# Tuning a nanobody against a VapC45 PIN-like domain

An arginine on a helix stands out at this site on the target, a VapC45 PIN-like domain-containing protein. It offers a binder both a positive charge to pair with and a long side chain to lean against. The site also includes a proline and histidine pair and a glycine-alanine-glycine loop.

Target sequence: MKIKFDENISPHIVQAIRCLETDKSIAIESVLEDYGAGTSDPDWMFRFKDEGGSGMISGDHRILQDPVNLVAYTESGLVSIWPDSAWQPLKRFGQAALLARWWPCIKERIASSTKGQRWRLPTLWTAEVNKFKELRDPRVG

Starting nanobody (VHH): QLQLVESGGGLVQAGGSMRLSCAASRNLEEFYEGWHRQAPGKQRELVAKILLFESGYADSVKGRFTISRDNTKNTVYLQMNSLKVEDTAVYYCAAYDLDESTLYWGQGTQVTVSS

Co-folded model of the target and the binder:
Amino acid sequence: MKIKFDENISPHIVQAIRCLETDKSIAIESVLEDYGAGTSDPDWMFRFKDEGGSGMISGDHRILQDPVNLVAYTESGLVSIWPDSAWQPLKRFGQAALLARWWPCIKERIASSTKGQRWRLPTLWTAEVNKFKELRDPRVG
Amino acid sequence: QLQLVESGGGLVQAGGSMRLSCAASRNLEEFYEGWHRQAPGKQRELVAKILLFESGYADSVKGRFTISRDNTKNTVYLQMNSLKVEDTAVYYCAAYDLDESTLYWGQGTQVTVSS
């Protein structure tokens, strides 16, 4: 399973998750590390899918408001995890704490999802896989 | 706000060497730092980066270019050796604020490699 963090999630947080994840079959990657800053969302998502990518995590809900980005998410077939709006104000340590707390559920959510499903990660301490909320594709009524 | 000012570009013969500098207006310890380049008619591409104290390079420059940082001067360097005509481009310094998710660019410096 390969999971990639978007550039808007600090590499400090990515390294913390790597330190906690001891299963070597789980590859934890970062857009900043692999592609550098400023790489467009459509470009890196198709590259990552071609490399055998399973899922992605992004901290910026504004990406979902652009129709071009929505097409890229759908056509890439990546499963994606989107922290809710209360996540950004937590800053680096709070963000890391939430992601670490939820990490087993994030992996399970990605593994059990169908291609292109998008999930909101709630800002709740009690982590349960059934607490993810599916984000509907606005093109499907 | 962050300001980035590149210097050190110019004309150089193939096989030569050149060092680019990127002076930042503040400390870059919590930043991604990179050099990107754009050749005529091509898209801007990553050349070299520093992230979490580790350096990375594009395959086309690996072994020839070295990125380094002097935190006391808030300056990032790109040492370019064994230059080729295909290295001709405008080189841009980039810094990305890891906490605020904000990308900053310098204005660019021209590097021209003549045969």
């Amino acid at each position: 399973m390969k999971i990639k963090f978007d550039e808007n999630i600090s590499p400090h947080i990515v390294q913390a998750i790597r330190c906690l994840e001891t299963d070597k079959s789980i590859a934890i990657e970062s857009v900043l590390e692999d592609y550098g800053a400023g790489t467009s969302d459509p470009d890196w998502m198709f590259r990552f899918k071609d490399e055998g990518g399973s899922g992605m995590i992004s901290g910026d809900h504004r990406i979902l408001q652009d129709p071009v980005n929505l097409v890229a998410y759908t056509e890439s077939g990546l499963v994606s995890i989107w922290p809710d709006s209360a996540w950004q104000p937590l800053k680096r340590f709070g963000q890391a704490a939430l992601l670490a707390r939820w990490w087993p559920c994030i992996k399970e959510r990605i593994a059990s999802s169908t291609k292109g499903q998008r999930w909101r990660l709630p800002t709740l301490w009690t982590a349960e896989v059934n607490k993810f909320k599916e984000l509907r594709d606005p093109r499907v009524g | 706000q962050l300001q980035l000012v590149e210097s050190g570009g110019g004309l150089v013969q193939a096989g030569g060497s050149m060092r680019l500098s990127c002076a930042a207006s503040r400390n870059l310890e919590e930043f991604y730092e990179g050099w990107h380049r754009q050749a005529p008619g091509k898209q801007r591409e990553l050349v070299a980066k520093i992230l979490l104290f580790e350096s990375g390079y594009a395959d086309s420059v690996k072994g020839r270019f070295t990125i380094s940082r002097d935190n006391t001067k808030n300056t990032v360097y790109l040492q370019m050796n064994s230059l080729k005509v295909e290295d001709t481009a405008v080189y841009y310094c980039a810094a990305y604020d890891l906490d605020e998710s904000t990308l900053y660019w310098g204005q660019g410096t021209q590097v021209t490699v003549s045969s």

Numbering runs sequentially along each chain, with no antibody scheme applied. All structures and binding changes here are computed predictions, not measurements. The starting nanobody serves as the current lead until a design beats it.

## 1. Y32R+Y96R

Binder Y32, in CDR1, lies against target G36 and A37 and hydrogen-bonds to the A37 backbone. Binder Y96, in CDR3, touches target E7, L32 and A37 and hydrogen-bonds to the E7 backbone. With Y32R+Y96R, the binder likely ranks far below the current lead. No reliable pose emerges, and the two mutations' effects cannot be separated here.

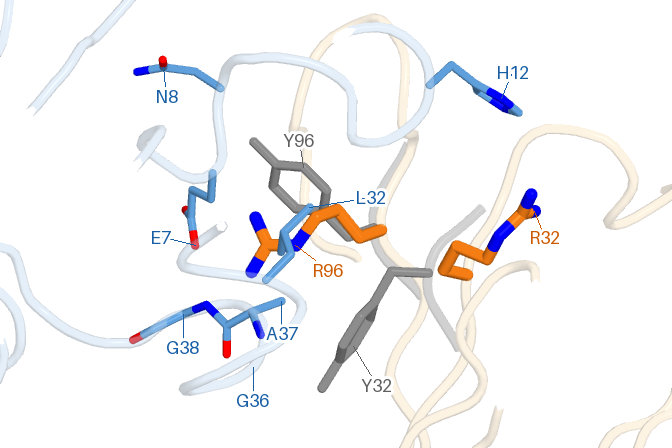
Y32R+Y96R overlaid on the lead's pose near target E7, L32 and A37, with old side chains gray, new ones orange and target residues blue. Here and below, any dashes link polar atoms that lie close in one sampled model; only those that persist from model to model count as bonds in the text.

## 2. Y96P+D99H

This design replaces Y96 along with CDR3's D99, which forms a salt bridge with the target arginine, R92. The predicted interaction loses much of its strength against the current lead. The nanobody cannot be placed with confidence. Proline may distort the backbone, while a mostly neutral histidine would give up the charge pairing.

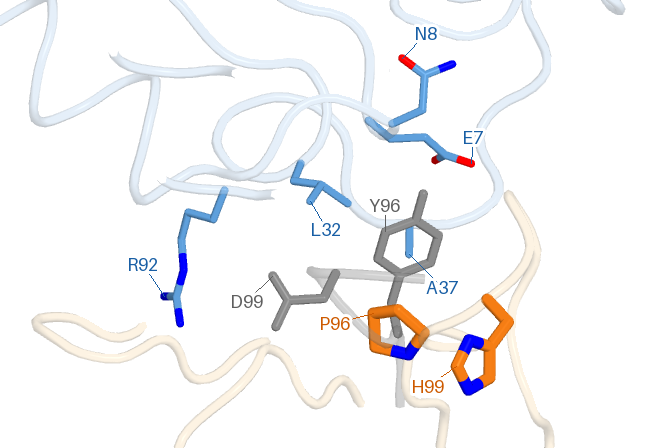
Y96P+D99H overlaid on the lead's pose, with target E7, L32, A37 and R92.

## 3. Y96T

Threonine keeps a hydroxyl but drops the ring that rests on target E7, L32 and A37. With Y96T, computed binding comes out far weaker than for the current lead. The pose is uncertain, but threonine is probably too short to fill that space or reach the E7 backbone.

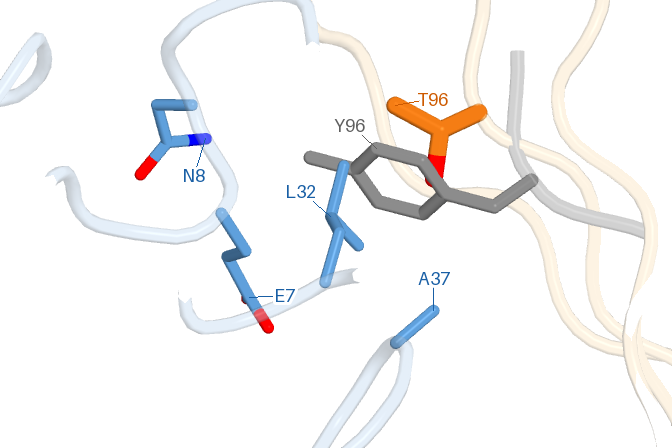
Y96T beside target E7, N8, L32 and A37.

## 4. Y96R

Here a long, positive side chain replaces the tyrosine next to the target's acidic E7. With Y96R, the binder likely ranks below the current lead. There is no dependable pose to show a salt bridge. Tyrosine bonds to the backbone of E7, so matching that residue's charge may be a poor substitute for fitting its surroundings.

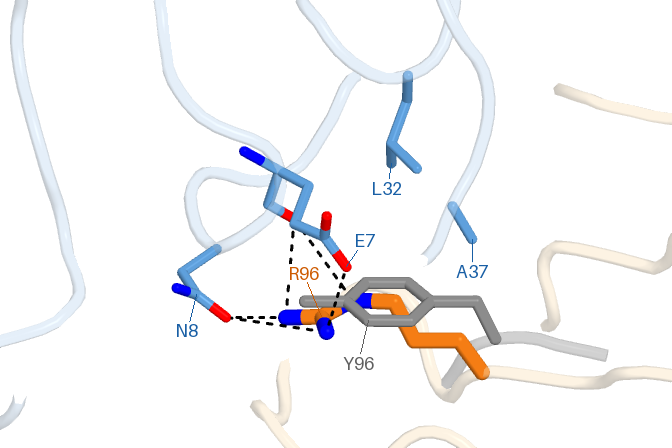
Y96R beside target E7, N8, L32 and A37.

## 5. Y32D+L103I

Binder Y32 and CDR3's L103 both rest on target A37. The modelled interaction of the Y32D+L103I variant loses a great deal of strength against the current lead. Its contacts are unresolved. Aspartate may sit badly on an uncharged glycine-alanine surface, though isoleucine's different branching could matter too.

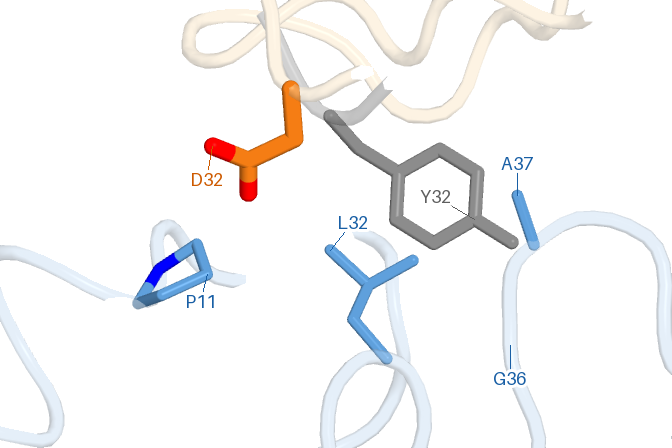
Y32D overlaid on the lead's pose near target G36 and A37.

## 6. Y32L

Leucine puts a purely nonpolar side chain where tyrosine covers target G36 and A37. With Y32L, predicted binding comes out much weaker than for the current lead. No convincing pose results. Hydrophobicity alone seems insufficient, perhaps because a loop with so little side-chain bulk suits a flat ring that can also bond to its backbone.

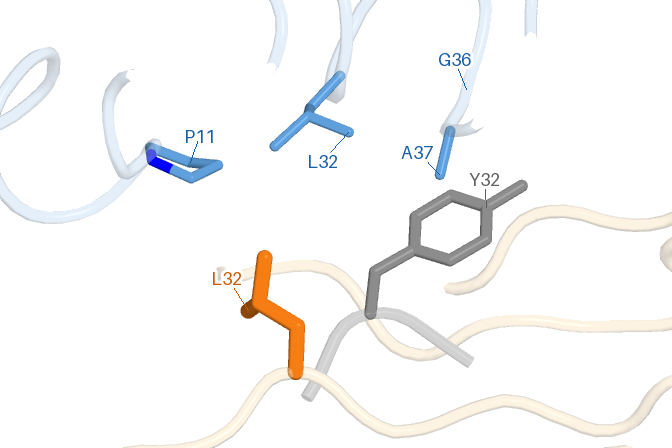
Y32L beside target P11, L32, G36 and A37.

## 7. Y96K+L98N

Alongside Y96, this design changes CDR3's L98, which touches target P11. With Y96K+L98N, the binder is expected to rank far below the current lead. Its placement is unreliable. Both mutations trade packing surface for more polar groups, and either could account for the drop.

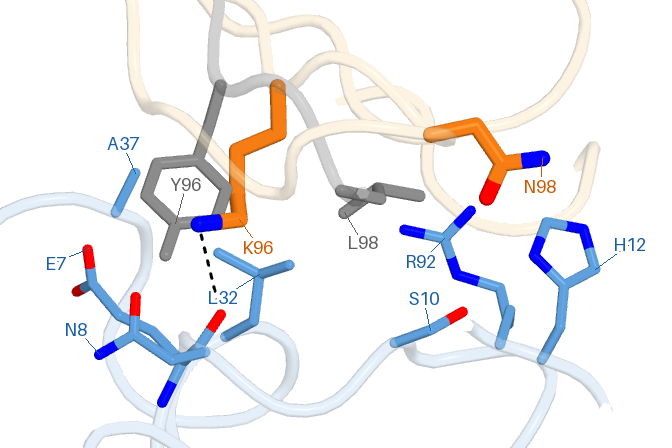
Y96K+L98N among target E7, S10, H12, L32 and R92.

## 8. Y96V+L103Y

Binder positions 96 and 103 both meet target A37, and this pair shifts the tyrosine from one to the other. The computed interaction weakens sharply against the current lead. No trustworthy contacts are available, but a ring at 103 apparently does not compensate for losing the one at 96.

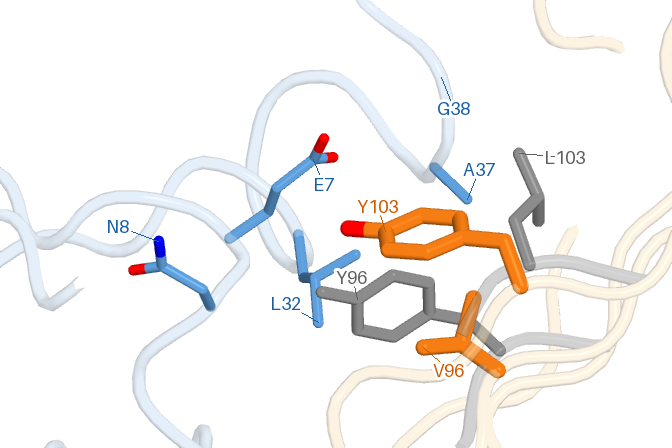
Y96V+L103Y near target E7, L32, A37 and G38.

## 9. Y32F+S101G

Y32F keeps the ring on target G36 and A37 but removes its hydroxyl. S101G removes a CDR3 side chain next to target N8. With both, modelled binding comes out far weaker than for the current lead. The pose is again unclear. Losing the hydrogen bond to A37 is a plausible cause, but glycine could also loosen CDR3.

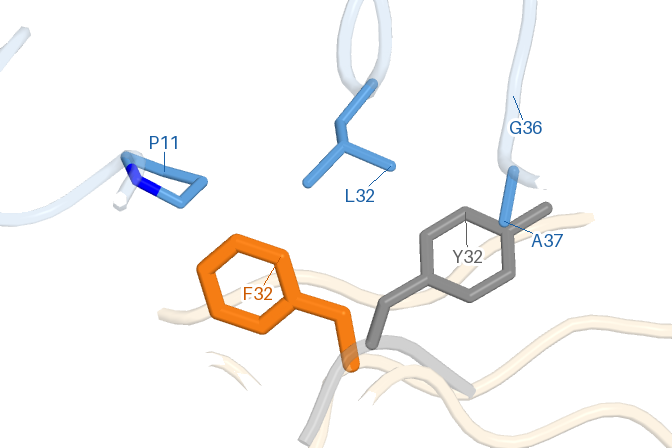
Y32F overlaid on the lead's pose near target G36 and A37.

## 10. Y32R

Arginine replaces the tyrosine on target G36 and A37, this time as the only mutation. With Y32R, the binder likely ranks far below the current lead. No clear binding mode appears. Arginine can donate hydrogen bonds, but its flexibility and charge probably suit this small, neutral patch poorly.

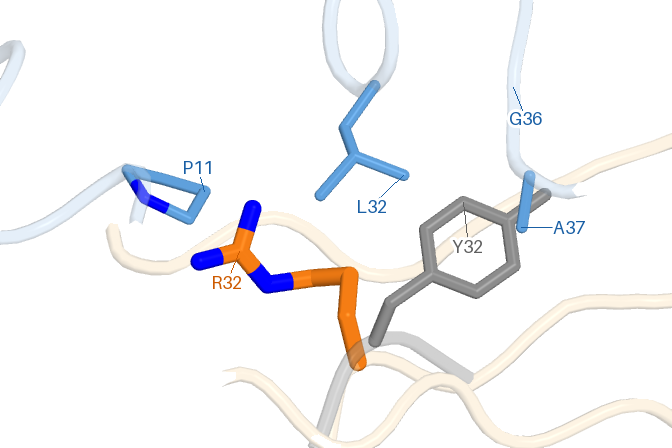
Y32R overlaid on the lead's pose, with target P11, L32, G36 and A37.

## 11. E30Y

Binder E30, in CDR1, hydrogen-bonds to target H12 and forms a salt bridge with R92. The predicted interaction of the E30Y variant gains strength over the current lead, so the mutation is carried forward.

Y30 hydrogen-bonds to target S10 and lies against H12 and R92. Aromatic rings pack well with the flat groups of histidine and arginine, and that packing plus the new bond may outweigh the lost salt bridge. Other contacts shift too: binder F53 now meets target H12, binder L52 trades target Q15 for E33, and binder L98 moves from target P11 to S10.

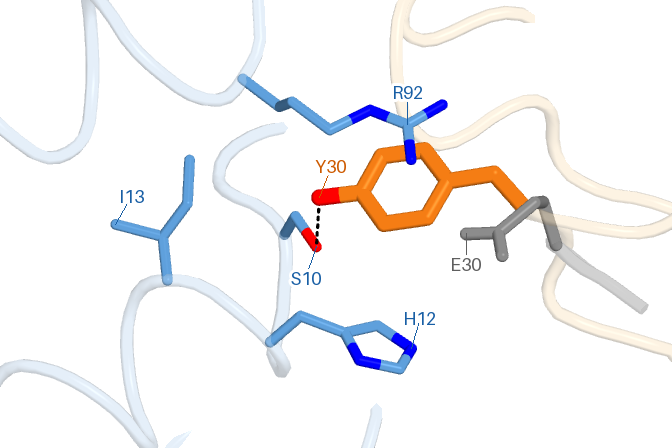
E30Y beside target S10, H12, I13 and R92.

## 12. Y30S+Y96N

Small polar residues replace Y30, on target S10, H12 and R92, and Y96, on target E7, L32 and A37. With Y30S+Y96N, computed binding comes out far weaker than for the current lead. No pose is well supported. Both replacements can hydrogen-bond, but they probably lack tyrosine's reach and surface.

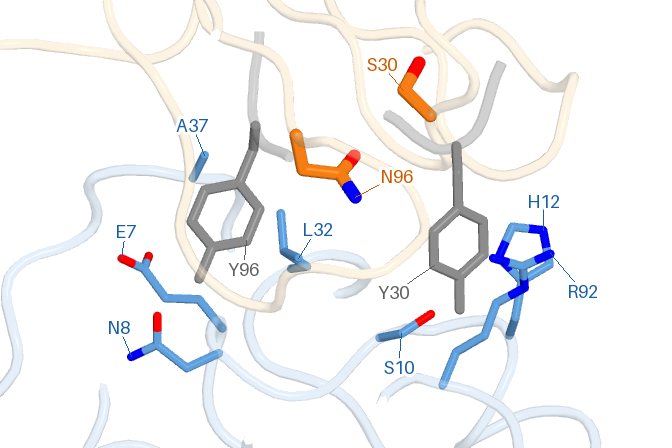
Y30S+Y96N among target E7, S10, H12, A37 and R92.

## 13. Y30L+F53T

Binder Y30 and CDR2's F53 both contact target H12. With Y30L+F53T, the binder likely ranks far below the current lead. The new contacts cannot be read reliably. Stripping aromatic rings from around H12 may be the cause, though each mutation's share is unknown.

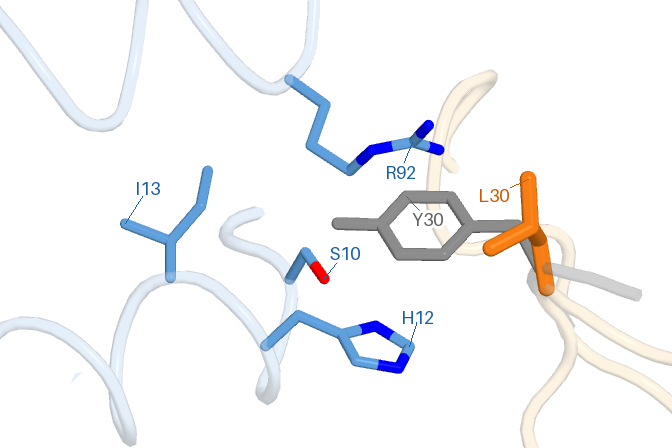
Y30L beside target S10, H12, I13 and R92.

## 14. D99E+S101N

In the current lead, binder D99 pairs with target R92 and hydrogen-bonds through its own backbone to Q88. Binder S101 touches target N8 and bonds to its backbone. The modelled interaction of the D99E+S101N variant gains strength over the current lead, and both mutations are kept.

E99 retains the R92 salt bridge, hydrogen-bonds to the R92 backbone and rests against target K91, while the Q88 bond disappears. N101 still touches N8, without the hydrogen bond. Glutamate's extra methylene may give better reach into this basic patch, but neither mutation is tested alone, so the credit belongs to the pair.

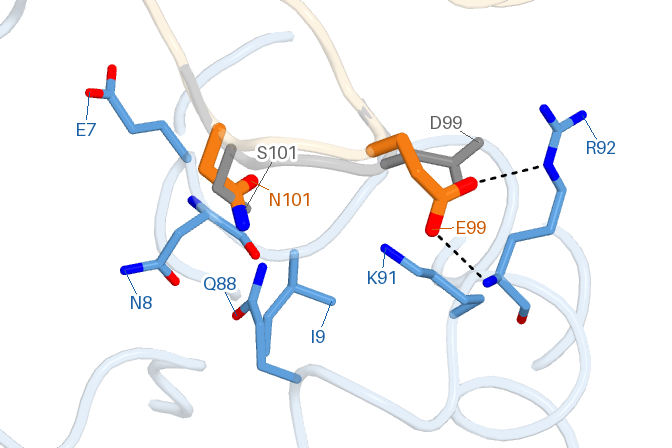
D99E+S101N near target N8, Q88, K91 and R92.

## 15. Y30F

This mutation removes only the hydroxyl of Y30, the residue that bonds to target S10 and lies against H12 and R92. With Y30F, predicted binding comes out far weaker than for the current lead.

F30 keeps only the R92 contact. Binder F53 loses target H12, binder L52 loses target E33, and binder L98 slips from target S10 back to P11. This undoes much of the rearrangement seen with E30Y, suggesting that the hydroxyl positions the ring and helps seat the wider interface.

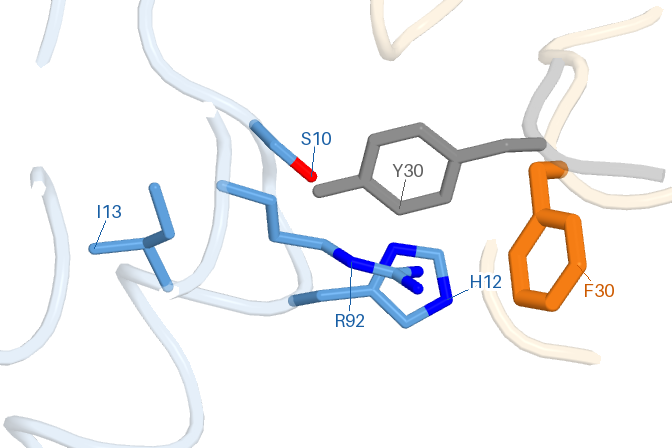
Y30F beside target S10, H12, I13 and R92.

## 16. L103V

Valine shortens the binder side chain at 103, which touches target A37. With L103V, the binder likely ranks far below the current lead. Valine may fall short of A37, but with no reliable pose, the contacts do not explain so large a drop.

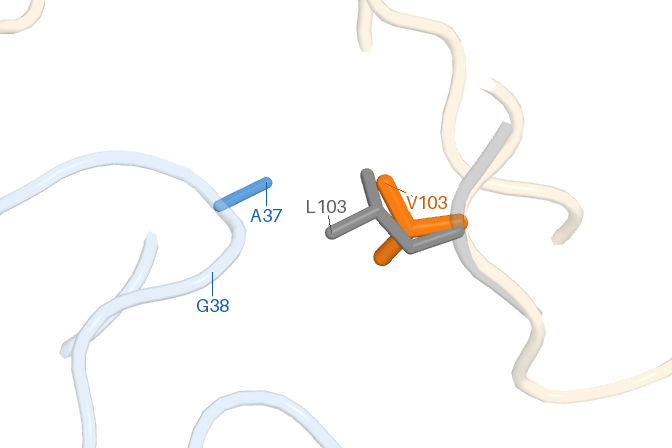
L103V overlaid on the lead's pose near target A37 and G38.

## What this target wants from a binder

The best design is E30Y+D99E+S101N. It is predicted to bind far better than the starting nanobody, with moderate confidence in the modelled interface.

Final sequence: QLQLVESGGGLVQAGGSMRLSCAASRNLEYFYEGWHRQAPGKQRELVAKILLFESGYADSVKGRFTISRDNTKNTVYLQMNSLKVEDTAVYYCAAYDLEENTLYWGQGTQVTVSS

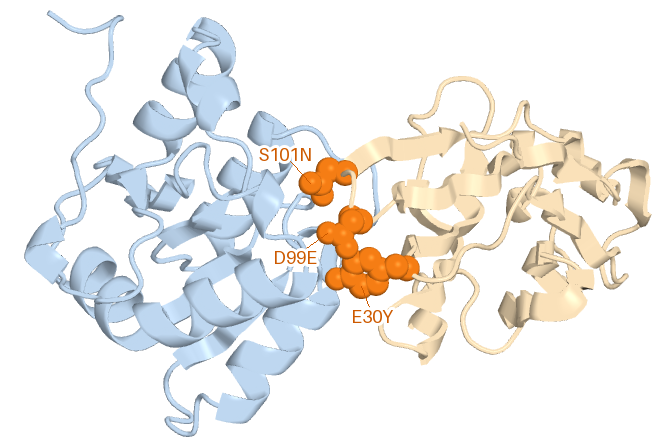
The final complex, with the target pale blue, the binder pale orange and the E30Y+D99E+S101N side chains as orange spheres.

The predictions favor tyrosines at binder positions 30, 32 and 96, each combining packing with a hydrogen bond: Y30 to target S10, Y32 to the A37 backbone and Y96 to the E7 backbone. The case for the hydroxyl itself is clearest at 30.

Acidic CDR3 residues suit the target's basic patch, where binder E99 pairs with target R92 and binder E100 with target K91. Glutamate at 99 is favored together with asparagine at 101, and leucine is preferred to valine at 103. In CDR2, K49, L51, L52 and F53 cover target P11, H12, L32 and E33, although none is tested individually.

The predictions argue against smaller or charged replacements at 32 and 96, removing the hydroxyl at 30, and shortening 103. On this surface, even a conservative-looking mutation can carry a large predicted cost.